User: The target is a hydrolase from Lactobacillaceae.

Target sequence: MEERLLILISLKTGDLLLVKKAQNKLSEMIIRGTKQTFLDRPLAYYHIGIVEKEGTDFFVLHATKDHGCIRQPLDQFISEEGLIDVYRKSSPLINSLKILKRAKSMLEAPYNPSFRLDQPGYYCSDYVVNAFKDENIFHLSPMVFGPNGSVLPEWQQYYENLDLPVPNGQLGSSPNSLISQGHLKFIGAINS

Starting binder sequence: MKTRKAKVIEKFEDDNGDEVVSSREVPIDVDDDDDDDDDDQIVIIIFAKSKSEAEALLQLLLR

Advisor: All structures and outcomes here are computed predictions, with no experimental measurements behind them.

User: Is p.Ile44Phe predicted to enhance binding to the target?

Advisor: No, it reduces predicted binding, so the starting design remains the template. Ile44, in the binder's third strand, rests against the target's Leu8. With phenylalanine there, no reliable bound arrangement emerges. The ring may be too bulky, but there are no new contacts to check that against.

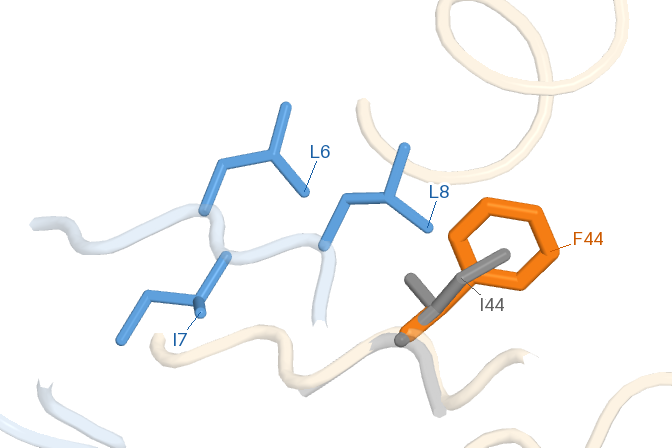
The p.Ile44Phe site with target Leu6, Ile7 and Leu8, showing the old side chain in gray, the new one in orange and target residues in blue. Throughout, dashed lines are the polar contacts of just the one model drawn; the text goes by what most predictions agree on, which may be fewer bonds.

User: How does p.Val43Phe compare with the template in predicted affinity?

Advisor: It matches the template closely and is not kept. Both residues at this third-strand position form a backbone hydrogen bond with target Ile9 and touch target Leu11 and Phe58. The ring also reaches target Leu74, but binder Ile9 loses that same partner. Binder Lys7 gains contact with target Thr56 while losing its salt bridge to Asp57, and binder Glu25 loses its hydrogen bond to Thr56. These changes may cancel.

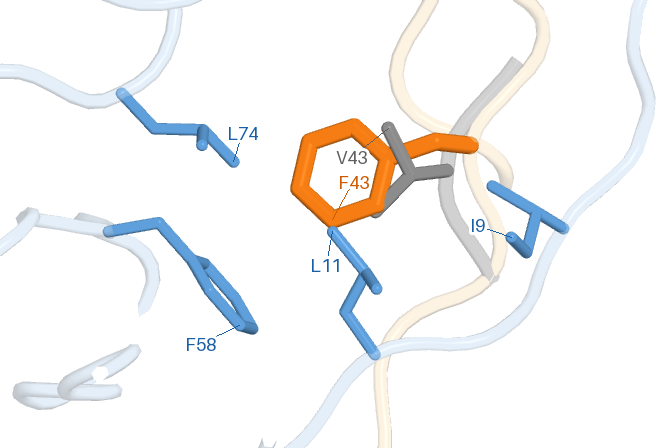
The p.Val43Phe mutation with target Ile9, Leu11, Phe58 and Leu74.

User: True or false: p.Lys11Phe would boost predicted affinity.

Advisor: True, predicted affinity goes up, and this candidate becomes the template. Lys11, in the binder's first strand, only grazes target Ser79, whereas phenylalanine lies against Asp75, Ile78 and Ser79 on a target helix. The ring probably helps by covering nonpolar surface that lysine leaves open. Elsewhere, binder Lys7 and Lys49 pick up target Thr56 and Glu2 respectively, and binder Val21 leaves Ser79.

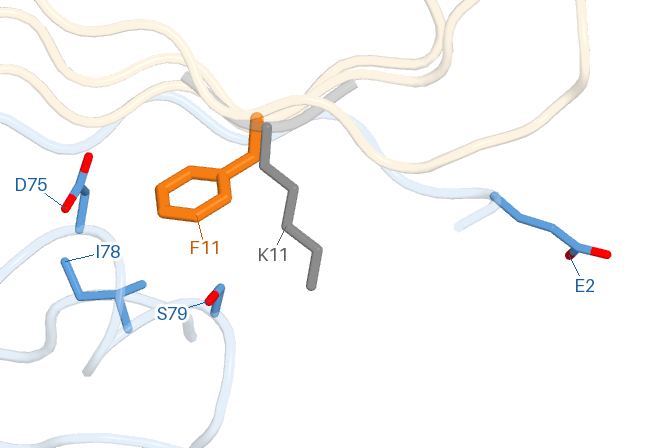
The p.Lys11Phe mutation with target Asp75, Ile78 and Ser79.

User: Does p.Phe47Leu strengthen binding in the model?

Advisor: No, predicted binding drops sharply, and Phe47 stays. From the binder's third strand, its ring touches the target's Leu5, Ile78 and Asn191. Leucine keeps the contact and backbone hydrogen bond with Leu5 and adds target Met1, but loses Ile78 and Asn191. Binder Lys7 also slips off target Thr56. Leucine seems too small to bridge these separate parts of the target.

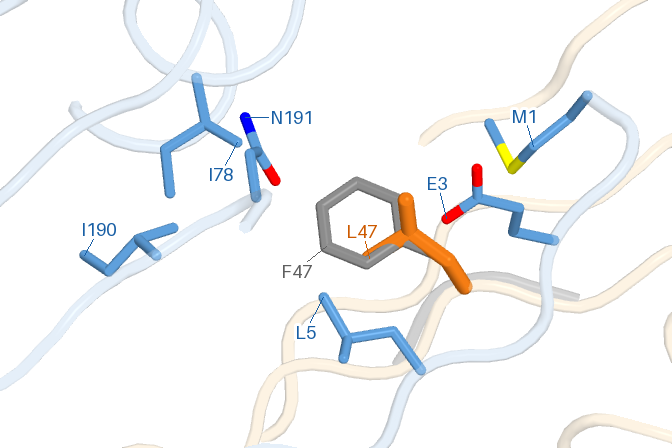
The p.Phe47Leu mutation with target Met1, Leu5, Ile78 and Asn191.

User: Where does p.Leu57Met stand against the template?

Advisor: It outperforms the template in predicted affinity and replaces it. Leu57, on the binder's helix, touches only target Arg4. Methionine keeps that contact and extends to target Leu5 and Leu6. Its longer, unbranched side chain probably lets the helix reach the hydrophobic strand of the target.

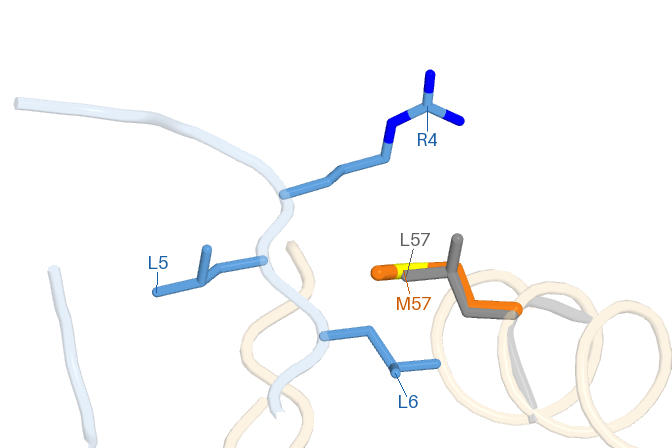
The p.Leu57Met mutation with target Arg4, Leu5 and Leu6.

User: True or false: p.Gln41Met would raise computed affinity.

Advisor: True, computed affinity rises, and Met41 joins Phe11 and Met57 in the template. Both residues, in the binder's third strand, form a backbone hydrogen bond with target Leu11 and sit against target Lys53, Thr56 and Phe58. Since the partners are unchanged, the gain may come from placing a similarly flexible but nonpolar chain beside Phe58. It comes despite binder Glu25 moving near the like-charged target Asp57.

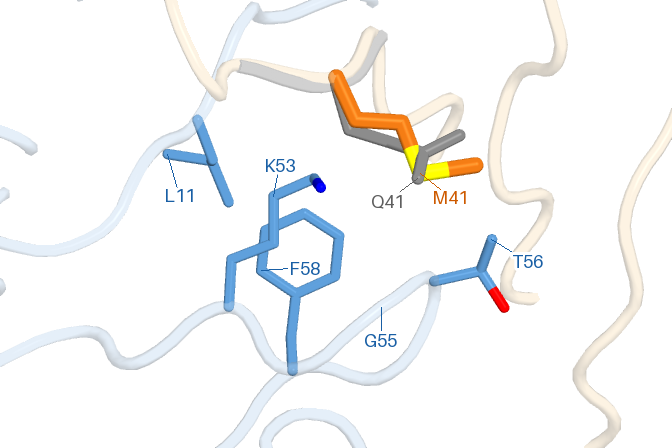
The p.Gln41Met mutation with target Leu11, Lys53, Thr56 and Phe58.

User: Is p.Asp40Gln expected to enhance binding?

Advisor: No, predicted binding is essentially unaltered, and Asp40 stays. This loop residue, just before the binder's third strand, hydrogen-bonds to target Ser10 and touches target Lys12. Glutamine touches both without the hydrogen bond, suggesting that the bond is dispensable or that the added contact compensates.

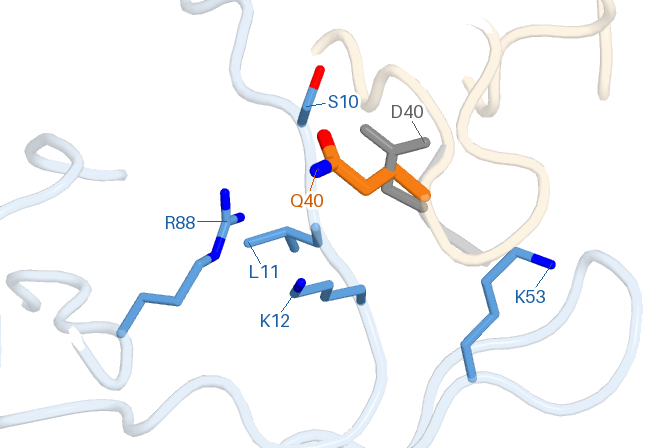
The p.Asp40Gln mutation with target Ser10, Leu11 and Lys12.

User: How does p.Lys5Pro measure up?

Advisor: Its predicted affinity is close to the template's, so it is not adopted. Lysine and proline, in the binder's first strand, both merely brush target Thr56. Proline often disrupts strands, but it appears tolerated at this marginal position.

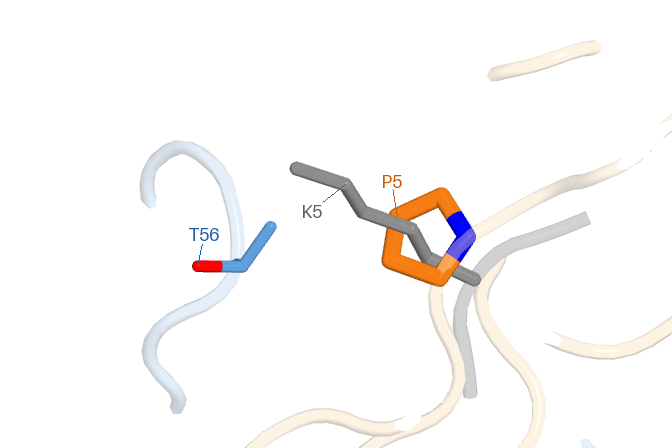
The p.Lys5Pro mutation with target Thr56.

User: True or false: p.Asp39Asn would improve predicted affinity.

Advisor: False; predicted affinity stays level, and the template is unchanged. Asp39, in a binder loop, has only glancing contact with target Leu11, Lys12 and Lys53. Asparagine is similarly loose and also skims target Thr13. Despite the nearby lysines, the negative charge seems to contribute little.

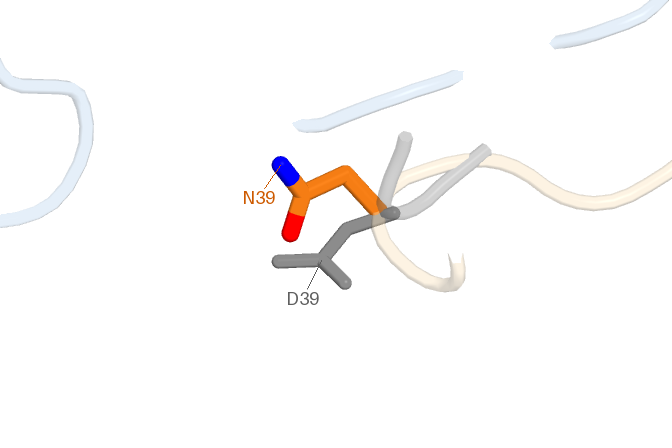
The p.Asp39Asn mutation, with no target residue close enough to be drawn.

User: Does p.Lys49Arg tighten modelled binding?

Advisor: No, modelled binding is about the same, and Lys49 stays. In the loop after the binder's third strand, lysine makes slight contact with target Glu3. Arginine instead lies near target Arg4. Those like charges carry no evident cost, perhaps because water screens them.

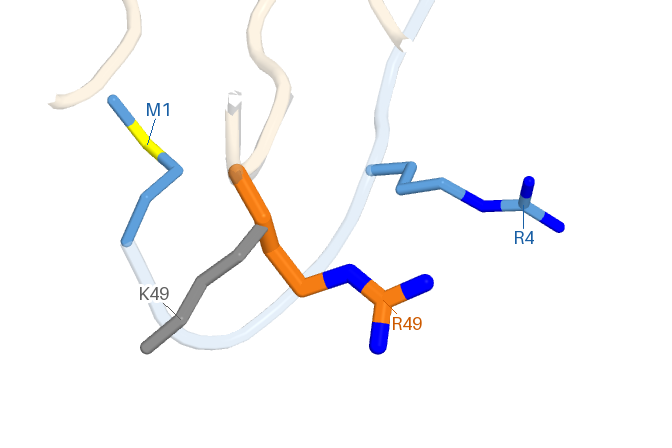
The p.Lys49Arg mutation with target Met1 and Arg4.

User: How does p.Ile28Phe compare with the template?

Advisor: They are closely matched in predicted affinity, so Ile28 is retained. In the binder's second strand, it has no consistent target contact. Phenylalanine reaches target Leu8, and binder Ile42 gains contact with target Ser10. Other binder residues already cover Leu8, which may be why the ring adds little.

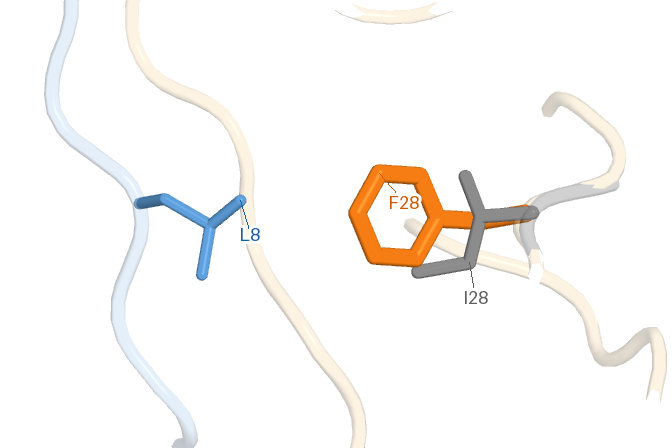
The p.Ile28Phe mutation with target Leu8.

User: True or false: p.Ile9Lys would increase expected affinity.

Advisor: False; expected affinity holds steady, and Ile9 stays. From the binder's first strand, it touches target Asp75. Lysine keeps that contact and adds a salt bridge, while binder Glu25 moves away from target Asp57. However, binder Phe11 loses target Ser79. That loss may offset the gains, and exposed salt bridges are often worth little.

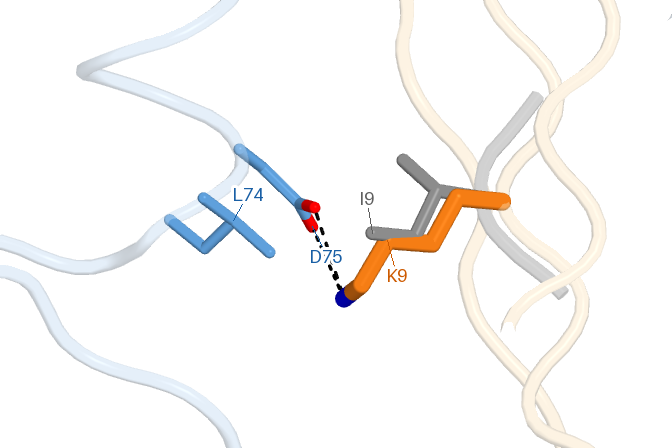
The p.Ile9Lys mutation with target Leu74 and Asp75.

User: Is p.Ile42Thr predicted to enhance binding?

Advisor: No, predicted binding hardly changes, and the template stands. Ile42, in the binder's third strand, lies against target Leu8. The smaller, more polar threonine gives that up and only grazes target Ile9 and Ser10. The original contact appears expendable, possibly because binder Ile44 and Leu61 also cover Leu8.

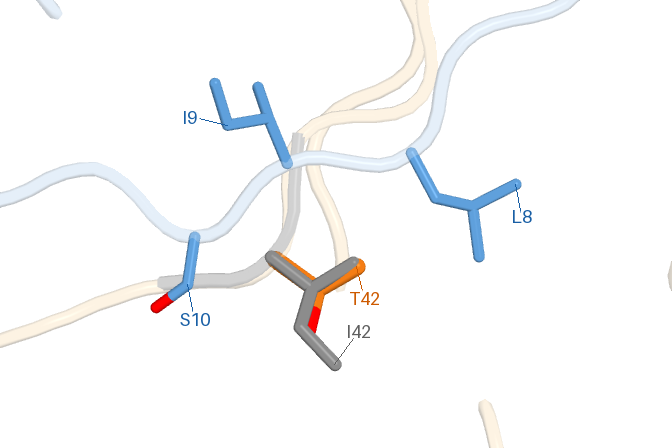
The p.Ile42Thr mutation with target Leu8, Ile9 and Ser10.

User: How does p.Met41Phe fare against the template?

Advisor: It falls far short in predicted affinity, so Met41 stays. Phenylalanine keeps the backbone hydrogen bond with target Leu11 and the contacts with target Lys53, Thr56 and Phe58. Binder Asp37 even gains a salt bridge to target Lys12, binder Phe47 reaches target Met1, and binder Glu25 moves away from target Asp57. The contacts do not explain the drop. Perhaps a rigid ring fits poorly where the flexible glutamine and methionine can adapt.

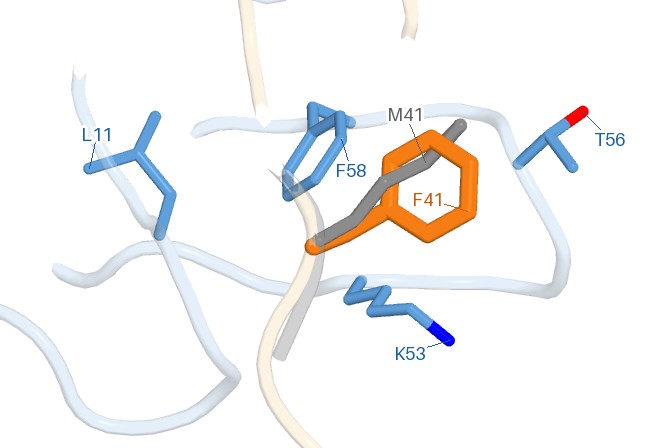
The p.Met41Phe mutation with target Leu11, Lys53, Thr56 and Phe58.

User: True or false: p.Phe11Arg would boost computed affinity.

Advisor: False; computed affinity goes down, and Phe11 is kept. The ring covers target Asp75, Ile78 and Ser79, whereas arginine, like the original lysine, only skims Ser79. Binder Ile45 gains target Ile78, but binder Ile44 and Met57 lose target Leu6 and Leu5 respectively. A long, charged chain seems a poor substitute for the ring, even near Asp75.

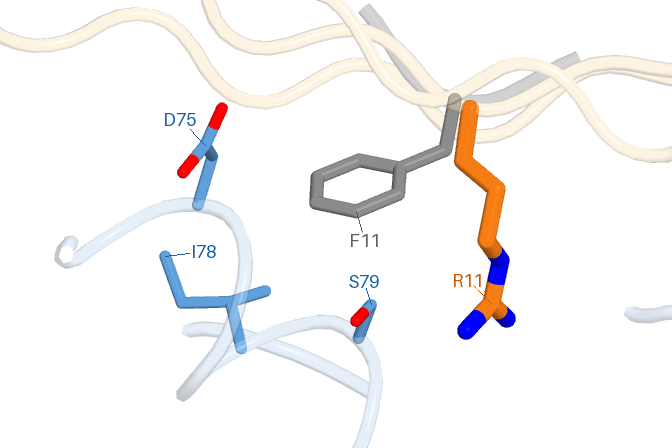
The p.Phe11Arg mutation with target Asp75, Ile78 and Ser79.

User: Does p.Leu61Met enhance binding in the prediction?

Advisor: No, predicted binding is much the same, and Leu61 stays. Either residue on the binder's helix rests against target Leu6 and Leu8. Unlike at position 57, methionine finds no new partner, which probably explains the tie.

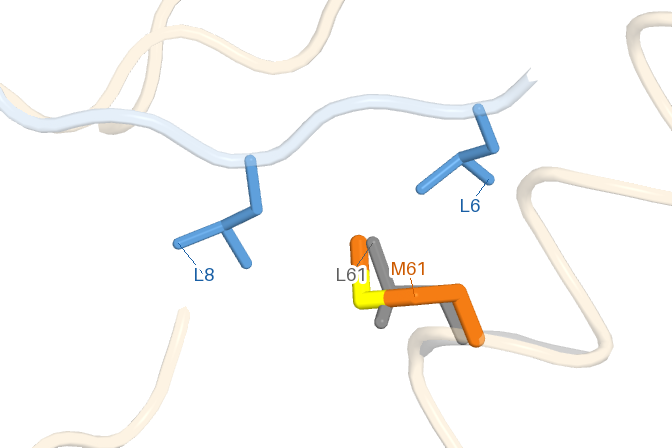
The p.Leu61Met mutation with target Leu6 and Leu8.

User: How does p.Phe11Tyr compare with the template?

Advisor: It matches the template closely in predicted affinity and is not adopted. Tyrosine preserves the contacts with target Asp75, Ile78 and Ser79 and adds a hydrogen bond to the Asp75 backbone. The aromatic ring appears to be what matters, with the new bond perhaps only repaying the water that the hydroxyl gives up.

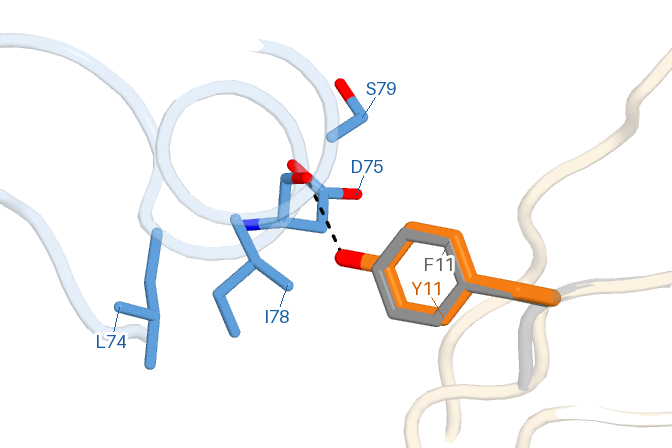
The p.Phe11Tyr mutation with target Leu74, Asp75, Ile78 and Ser79.

User: Which design is best overall?

Advisor: The template carrying p.Lys11Phe, p.Leu57Met and p.Gln41Met is predicted to bind far better than the starting design, and its interface is modelled with confidence.

Its sequence is: MKTRKAKVIEFFEDDNGDEVVSSREVPIDVDDDDDDDDDDMIVIIIFAKSKSEAEAMLQLLLR

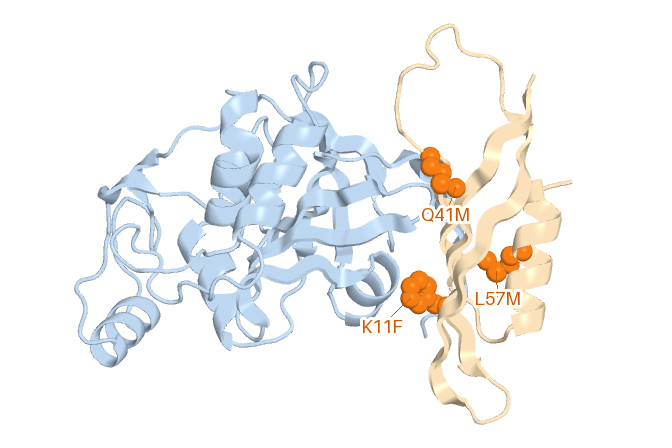
The whole final complex, with the target in pale blue, the binder in pale orange and the side chains that differ from the start as orange spheres.

User: What does this target want from a binder?

Advisor: The predictions favor a strand paired with the target's own, with binder residues 41, 43, 45 and 47 forming backbone hydrogen bonds to target Leu11, Ile9, Ile7 and Leu5 respectively.

Around that pairing, they favor nonpolar side chains of the appropriate shape. Binder position 47 does better with phenylalanine than leucine, reaching target Leu5, Ile78 and Asn191. Position 11 suits phenylalanine or tyrosine against the target helix at Asp75, Ile78 and Ser79. Position 41 prefers flexible methionine beside target Phe58, and methionine at 57 extends the binder's helix contacts to target Leu5 and Leu6. Isoleucine suits position 44, against target Leu6 and Leu8, while positions 42, 43 and 61 tolerate the alternatives tried.

The predictions argue against phenylalanine at binder positions 41 and 44, leucine at 47, and lysine or arginine at 11. Adding a polar bond or adjusting the peripheral loops brings no clear predicted gain in these candidates.